How does a helical protein grip a surface where greasy methionines lie among histidines and charged side chains, bordered by loops of small residues? It has to cover the nonpolar patches while leaving the polar groups with water or a suitable partner. That is the problem posed by this site on a copper(I)-binding protein from Alphaproteobacteria.

The target sequence is: MTSRRAFTLALGAALCLAAPLGAQGTATETLEIAGGFARASPKVASAGAGFMTIRSLGPADRLIGFRSPICEGPELHTHVNENGMMRMREVEAIEIPANGEAVLEPGGLHLMFIDLASQLVEGETVEVTLQFEQAGEVTLAIPVKGPGAMQ

The starting design, a minibinder of 90 residues, is: ESAYEKAMKKAKEELAKEVKTKEDADKLFRAMSDFANEALKQDIKKLEEALKVAYEILDKLQKNAELFREQVLDVWLEIMRFEEKIAELQ

In silico complex, binder last:
């Protein structure tokens, strides 16, 4: 219980302290949100993307919007195939199945931060307030990762 | 000249033109799309070069983002594909 656990816990604690950005998960009575991140953007970009997994702990719900101080035009998007070309299309809501999950991921459903107020800088965090039809508003901070991050 | 260099040159030629209408923006995006197809075959150095050109195109279209919303999002999607490829190759 002493040397191996102490070494592992000390290493784990050091890694946890060195990676506070992993504390972006949050939960309500009905929802669990985890794995959130945004991609870094250069100064010239006026839009950014955010990703996460949203799990229902029981009832179905719908993500109907969000807001963030980082942008003026928060939108929910998906990818569609139009004549063999993948394009982004805004959706009005993202369904959260009862006892299931919605995965917002690169190449799929995602948050779009349209009209960024400031640059998304790797290593910083972004505040996001998700707006659920049933659960109401849920606020979390997500880390900004590299511009091509997949997780 | 390689296919990549030809496509980049064409994209830069279209970028240098005035972009006032949706038709103008569509022409610029078509050149960008062809350029992107060639860029995604390249090494990291050429992909980083391609990113600079792609961001110049994005910046120009964003000056009238309301009119060019579709083209702005399309170019941004290509930029994300470049960044994903660079991350993969590292």
């Amino acid at each position: 219980m002493t040397s191996r656990r102490a070494f592992t816990l000390a290493l784990g604690a050091a890694l946890c302290l060195a990676a506070p950005l992993g504390a972006q998960g949050t939960a309500t009575e009905t929802l669990e949100i985890a794995g959130g991140f945004a991609r870094a953007s250069p100064k010239v970009a006026s839009a950014g993307a955010g990703f996460m997994t949203i799990r229902s702990l029981g009832p179905a719900d719908r993500l109907i919007g969000f807001r963030s101080p980082i942008c003026e035009g928060p939108e929910l998007h998906t990818h569609v195939n139009e004549n063999g070309m993948m394009r982004m299309r805004e959706v009005e809501a993202i369904e959260i199945p009862a006892n299931g999950e919605a995965v917002l991921e690169p190449g799929g459903l995602h948050l779009m931060f349209i009209d960024l107020a400031s640059q998304l800088v790797e290593g910083e965090t972004v505040e996001v307030t998700l707006q659920f039809e049933q659960a109401g508003e849920v606020t979390l901070a997500i880390p900004v990762k590299g511009p091509g991050a997949m997780q | 000249e390689s296919a990549y260099e030809k496509a980049m040159k064409k994209a830069k030629e279209e970028l240098a033109k005035e972009v006032k209408t949706k038709e103008d923006a569509d022409k610029l995006f078509r050149a960008m799309s062809d350029f992107a197809n060639e860029a995604l075959k390249q090494d990291i150095k050429k992909l980083e070069e391609a990113l600079k050109v792609a961001y110049e195109i994005l910046d120009k279209l964003q000056k009238n983002a309301e009119l060019f919303r579709e083209q702005v999002l399309d170019v941004w999607l290509e930029i994300m594909r470049f960044e994903e490829k660079i991350a993969e190759l590292q």

Every structure and every verdict on binding here is a computed prediction, and none is a measurement. Each design makes one replacement in the baseline, meaning the best design so far, and is compared with it.

What happens with A87L, which enlarges an alanine on the binder's fourth helix that rests against the target's Gly148? The calculation disfavors it, and Ala87 stays. The leucine only grazes Gly148. Elsewhere, binder Asp59 loses target Val44, and binder Leu73 shifts from target Met88 to Ile114. A bulky, branched side chain probably fits poorly against this loop and nudges the binder out of position.

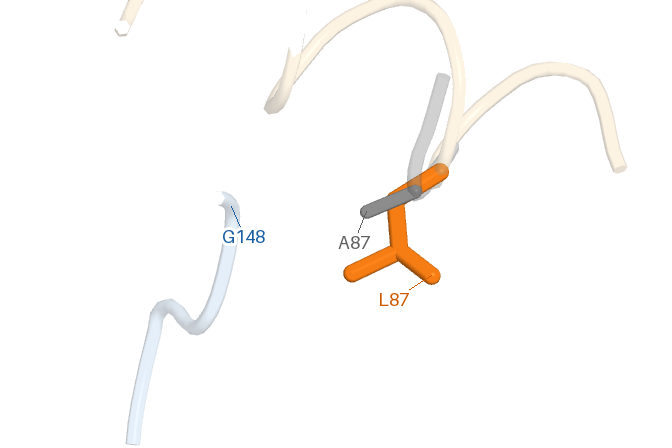
A87L beside target Gly148, with the old side chain in gray, the new one in orange and the target in blue. Only one of the repeated predictions is pictured each time, with dashes for its possible hydrogen bonds; the text counts only contacts that most of the models share.

Binder Glu70, also on helix 4, has no steady contact with the target, so does the nonpolar replacement E70V help? This design is disfavored. Valine makes only a glancing contact with target Arg87. The likely cost is the loss of a negative charge near that arginine, and valine is also a poorer helix former.

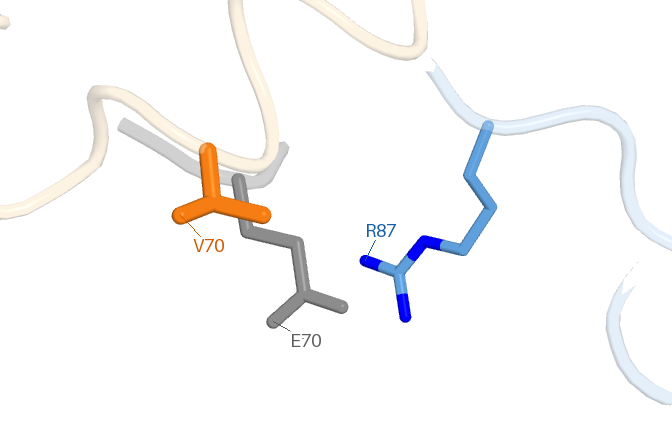
E70V near target Arg87.

Farther along helix 4, Glu83 lies against the target's Pro147. How does the shorter, neutral side chain of E83N fare? It is favored by the calculation and joins the baseline. Asn83 touches the same proline, so the contacts alone do not explain the gain. A small amide may be easier to place beside a nonpolar ring than a charged group that needs water.

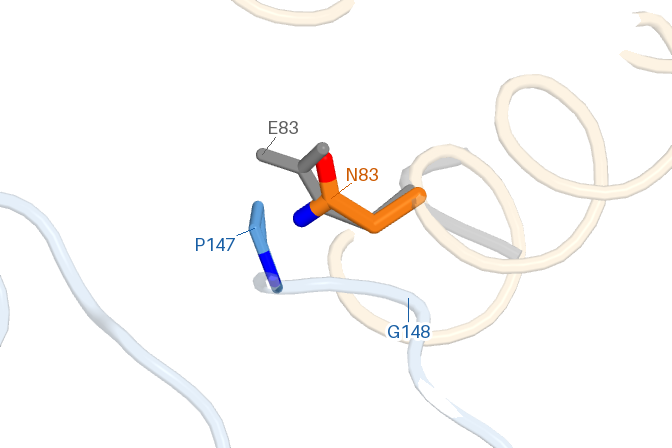
E83N with target Pro147 and Gly148.

On the binder's third helix, Gln62 hydrogen-bonds to the backbone of target Val44 and Ser46, and to the Ser46 side chain. Can an aromatic ring take its place in Q62F? The replacement is disfavored. Phenylalanine leans on target Ser46 and Asp115 but cannot make those hydrogen bonds, and binder Leu58 and Asp59 lose touch with target Ala45 and Val44, respectively. The glutamine appears to fasten this helix to the loop.

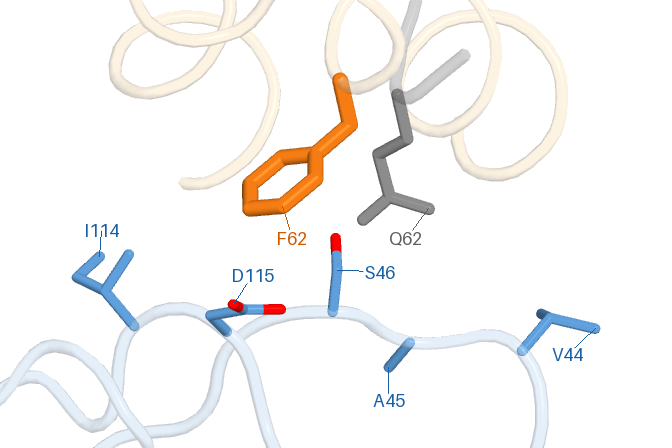
Q62F among target Val44, Ala45, Ser46, Ile114 and Asp115.

What about R69N, on helix 4, where the arginine forms a salt bridge with target Glu75? The calculation favors the baseline over this design. Asn69 finds no lasting partner, while binder Asp59 parts from target Val44 and binder Met80 from target Met88. Asparagine presumably lacks both the reach and the positive charge that suit this acidic spot.

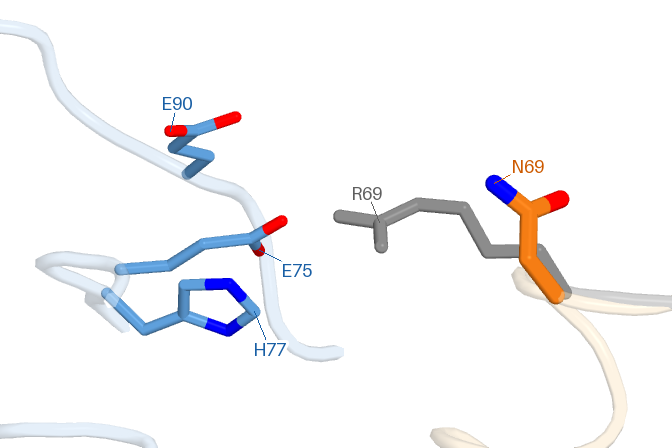
R69N with target Glu75, His77 and Glu90.

Would target Pro147, which touches binder Asn83, prefer the long hydrophobic neighbor supplied by N83M? This design is strongly disfavored, so Asn83 remains. Methionine still meets the proline, but binder Met80 loses target Met88. The longer chain may disturb how the helix sits, although so small a change in contacts hardly accounts for so large a penalty.

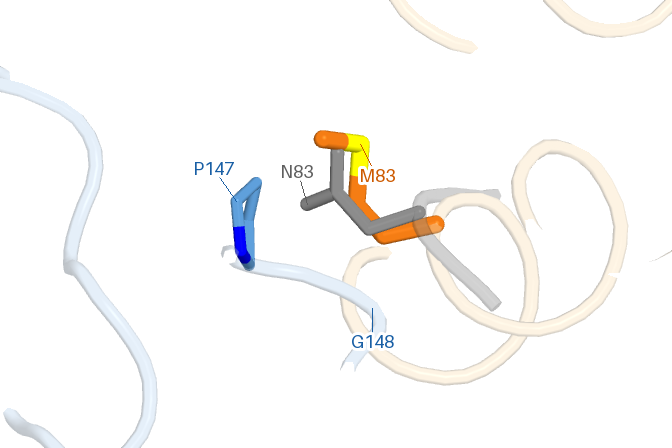
N83M beside target Pro147 and Gly148.

From the binder's second helix, Phe29 reaches the target's Met85. What comes of trimming away its ring with F29A? The calculation favors the change, and the baseline now carries Ala29 along with Asn83. The alanine has no steady target contact. Binder Trp76 picks up target Ala49, while binder Met80 loses target Met88. Removing the ring may let the rest of the binder settle differently, but the contacts offer no clear explanation.

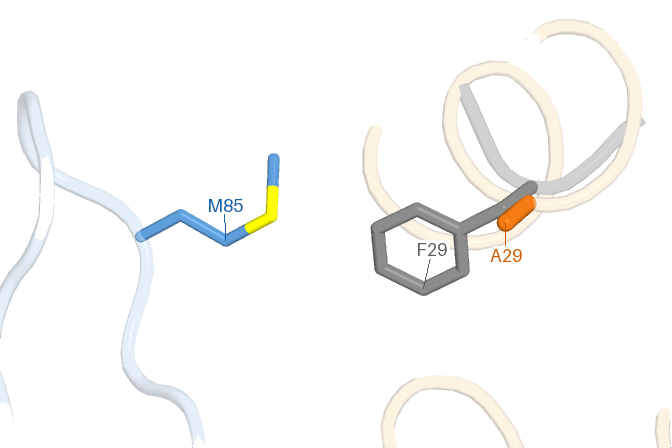
F29A near target Met85.

Asp59 on helix 3 sits against target Val44, so how does a valine there perform in D59V? The calculation is essentially indifferent, and Asp59 is kept. Val59 touches the same residue. Binder Trp76 gives up its hydrogen bond to the target's Ala47 backbone and its contacts with Gly48 and Ala49 while gaining Ala45, and binder Met80 regains target Met88. These shifts may roughly cancel.

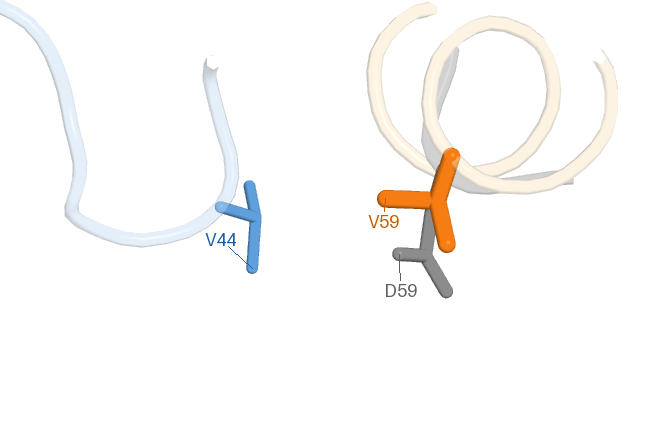
D59V next to target Val44.

Next door in the binder, Leu58 covers target Ala45. Does the larger side chain of L58F do that job better? It is disfavored by the calculation. Phenylalanine keeps the Ala45 contact and adds no other, which leaves the cause uncertain. A flat, rigid ring may match this small patch less well than leucine does.

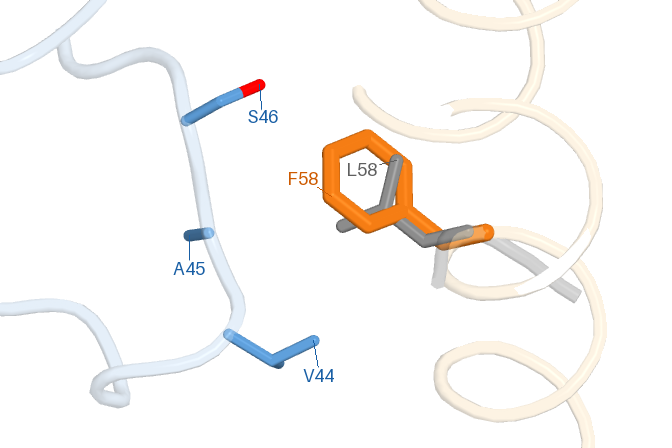
L58F with target Val44, Ala45 and Ser46.

And if the leucine over target Ala45 becomes a flexible, charged residue, as in L58K? The calculation disfavors this heavily, and Leu58 stays. The binder can no longer be placed reliably on the target, so no new contacts can be described. Putting a charge against a nonpolar patch is probably costly, and together with the phenylalanine result this suggests that both shape and hydrophobicity matter here.

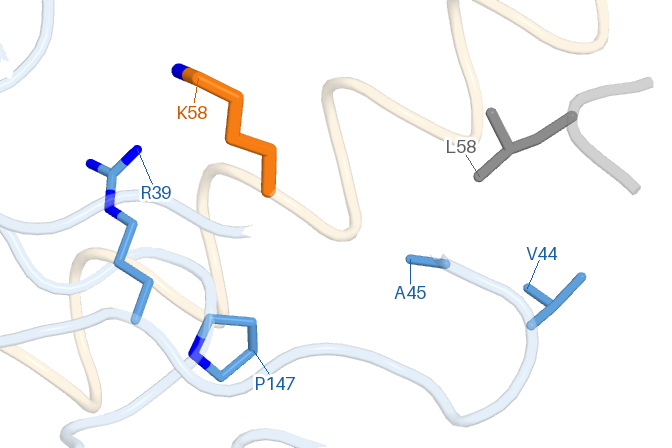
L58K laid onto the baseline's pose, with target Arg39, Val44, Ala45 and Pro147.

Leu77, on helix 4, nestles among the target's strand residues His79, Met86, Arg87 and Met88. What does L77Y do there? The design comes out about level with the baseline and is not carried forward. Tyrosine keeps only His79 and Met86 as partners. Those may be the more useful part of the patch, or the ring may make up for what is lost.

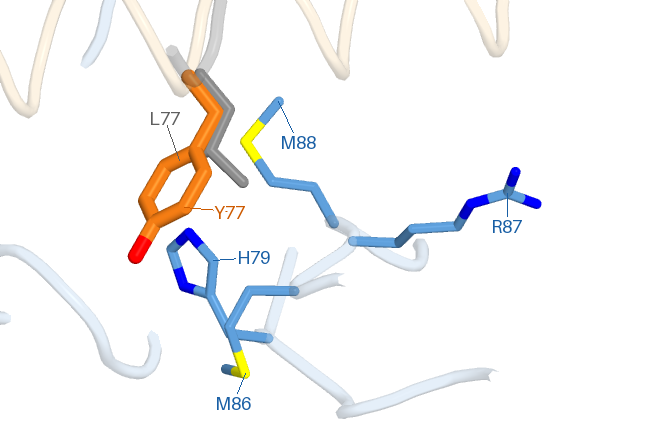
L77Y among target His79, Met86, Arg87 and Met88.

What if that leucine, facing the same strand residues, shrinks instead through L77T? Again the calculation shows no real preference, and Leu77 is retained. Threonine touches only target Met86. Binder Trp76 loses its hydrogen bond to target Ala47 and its contact with Gly48, but meets Ala45, which binder Leu58 leaves. Binder Met80 reaches target Met88. Position 77 seems tolerant of size, perhaps helped in this case by neighbors that readjust.

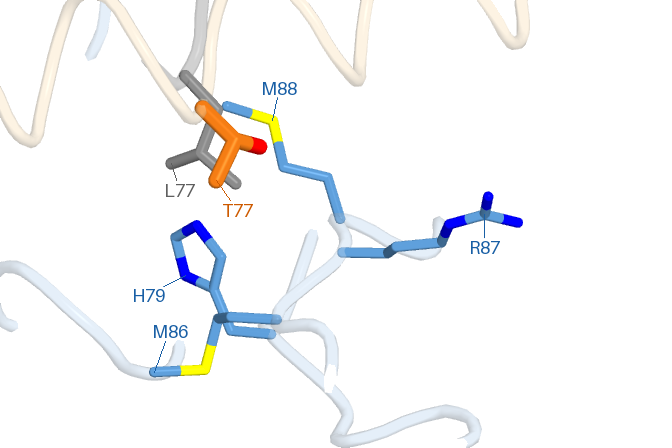
L77T with target His79, Met86, Arg87 and Met88.

Trp76 on helix 4 hydrogen-bonds to the backbone of target Ala47 and presses against Ala47, Gly48, Ala49, Met88 and Met112. How does W76T turn out? It is favored, and Thr76 joins Ala29 and Asn83 in the baseline. The threonine merely brushes target Met88, so its own contacts cannot explain the gain. One reading is that the bulky tryptophan touches so much because it is crowded, and that the helix sits more comfortably without it.

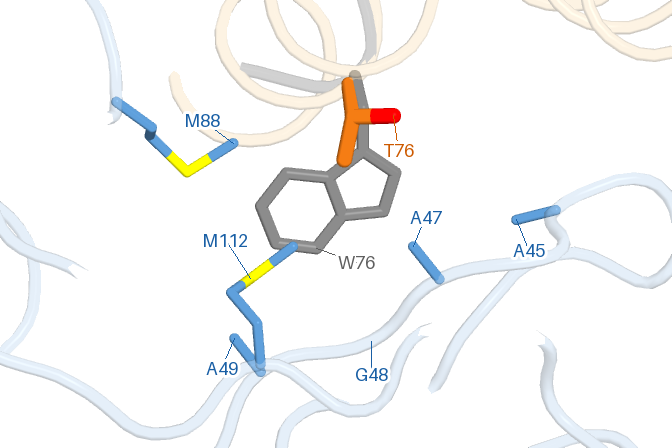
W76T with target Ala45, Ala47, Gly48, Ala49, Met88 and Met112.

Where binder Ala87 meets target Gly148, what is the effect of the longer, polar replacement A87Q? It is neither favored nor disfavored, and the baseline keeps its alanine. Glutamine preserves the Gly148 contact that leucine weakens. Size alone therefore seems not to be the obstacle, since a flexible side chain with a polar tip may turn toward water.

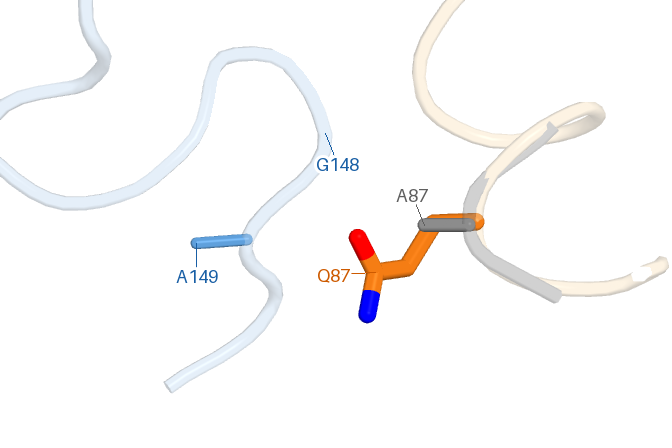
A87Q beside target Gly148 and Ala149.

Aromatic rings often stack on prolines, so does N83Y improve on the binder's asparagine against target Pro147? The calculation disfavors it. Tyrosine keeps the proline contact, and binder Ser33, Leu73 and Met80 gain target Met85, Ile114 and Gly48, respectively. However, binder Gln62 loses its close fit against target Ala45 and Ser46, and Leu73 leaves target His77. The ring probably shifts the whole binder. Glutamate, methionine and tyrosine all trail asparagine here, which points to a preference for a short, neutral side chain.

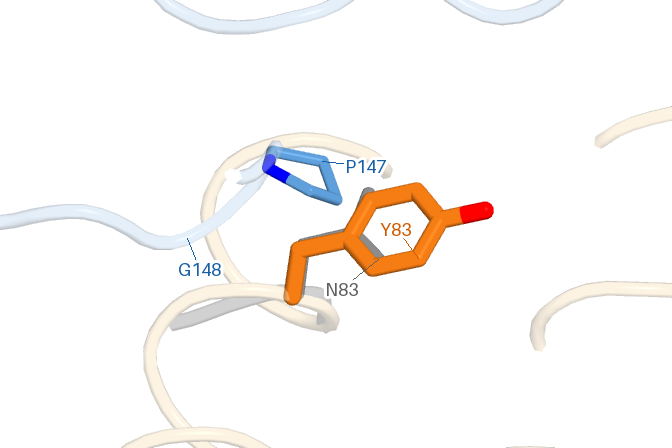
N83Y with target Pro147 and Gly148.

The best design overall combines E83N, F29A and W76T. The calculation favors it over the start by a wide margin and predicts its interface with confidence.

Its sequence is: ESAYEKAMKKAKEELAKEVKTKEDADKLARAMSDFANEALKQDIKKLEEALKVAYEILDKLQKNAELFREQVLDVTLEIMRFNEKIAELQ

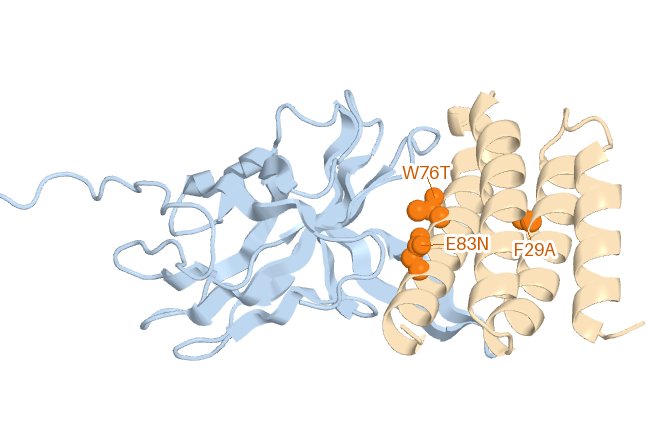
The whole final complex, with the target in pale blue, the binder in pale orange and the side chains that differ from the start as orange spheres.

What, then, does this target want from a binder? The predictions favor an interface carried by helices 3 and 4. On helix 3, they favor an aliphatic Leu58 over target Ala45 and a Gln62 that hydrogen-bonds to the same loop. Binder Tyr55 also covers target Pro42 and Val44, though no replacement tests it.

On helix 4, the modelled interface has a nonpolar center, with binder Leu73, Leu77 and Met80 lying over the target's histidines and methionines. Complementary charges surround it: binder Arg69 pairs with target Glu75 and Glu90, binder Glu70 and Asp74 with target Arg87, and binder Glu84 with target Arg39. Of these charges, Arg69 and Glu70 have direct support from replacements.

Elsewhere the predictions favor compact side chains, namely alanine at binder position 29, threonine at 76 and asparagine at 83, while allowing some freedom at 59 and 77 and either alanine or glutamine at 87. They weigh against lysine or phenylalanine at 58, a ring in place of Gln62, long or bulky residues at 83 and leucine at 87. On this surface, a side chain that touches more of the target does not necessarily improve predicted binding.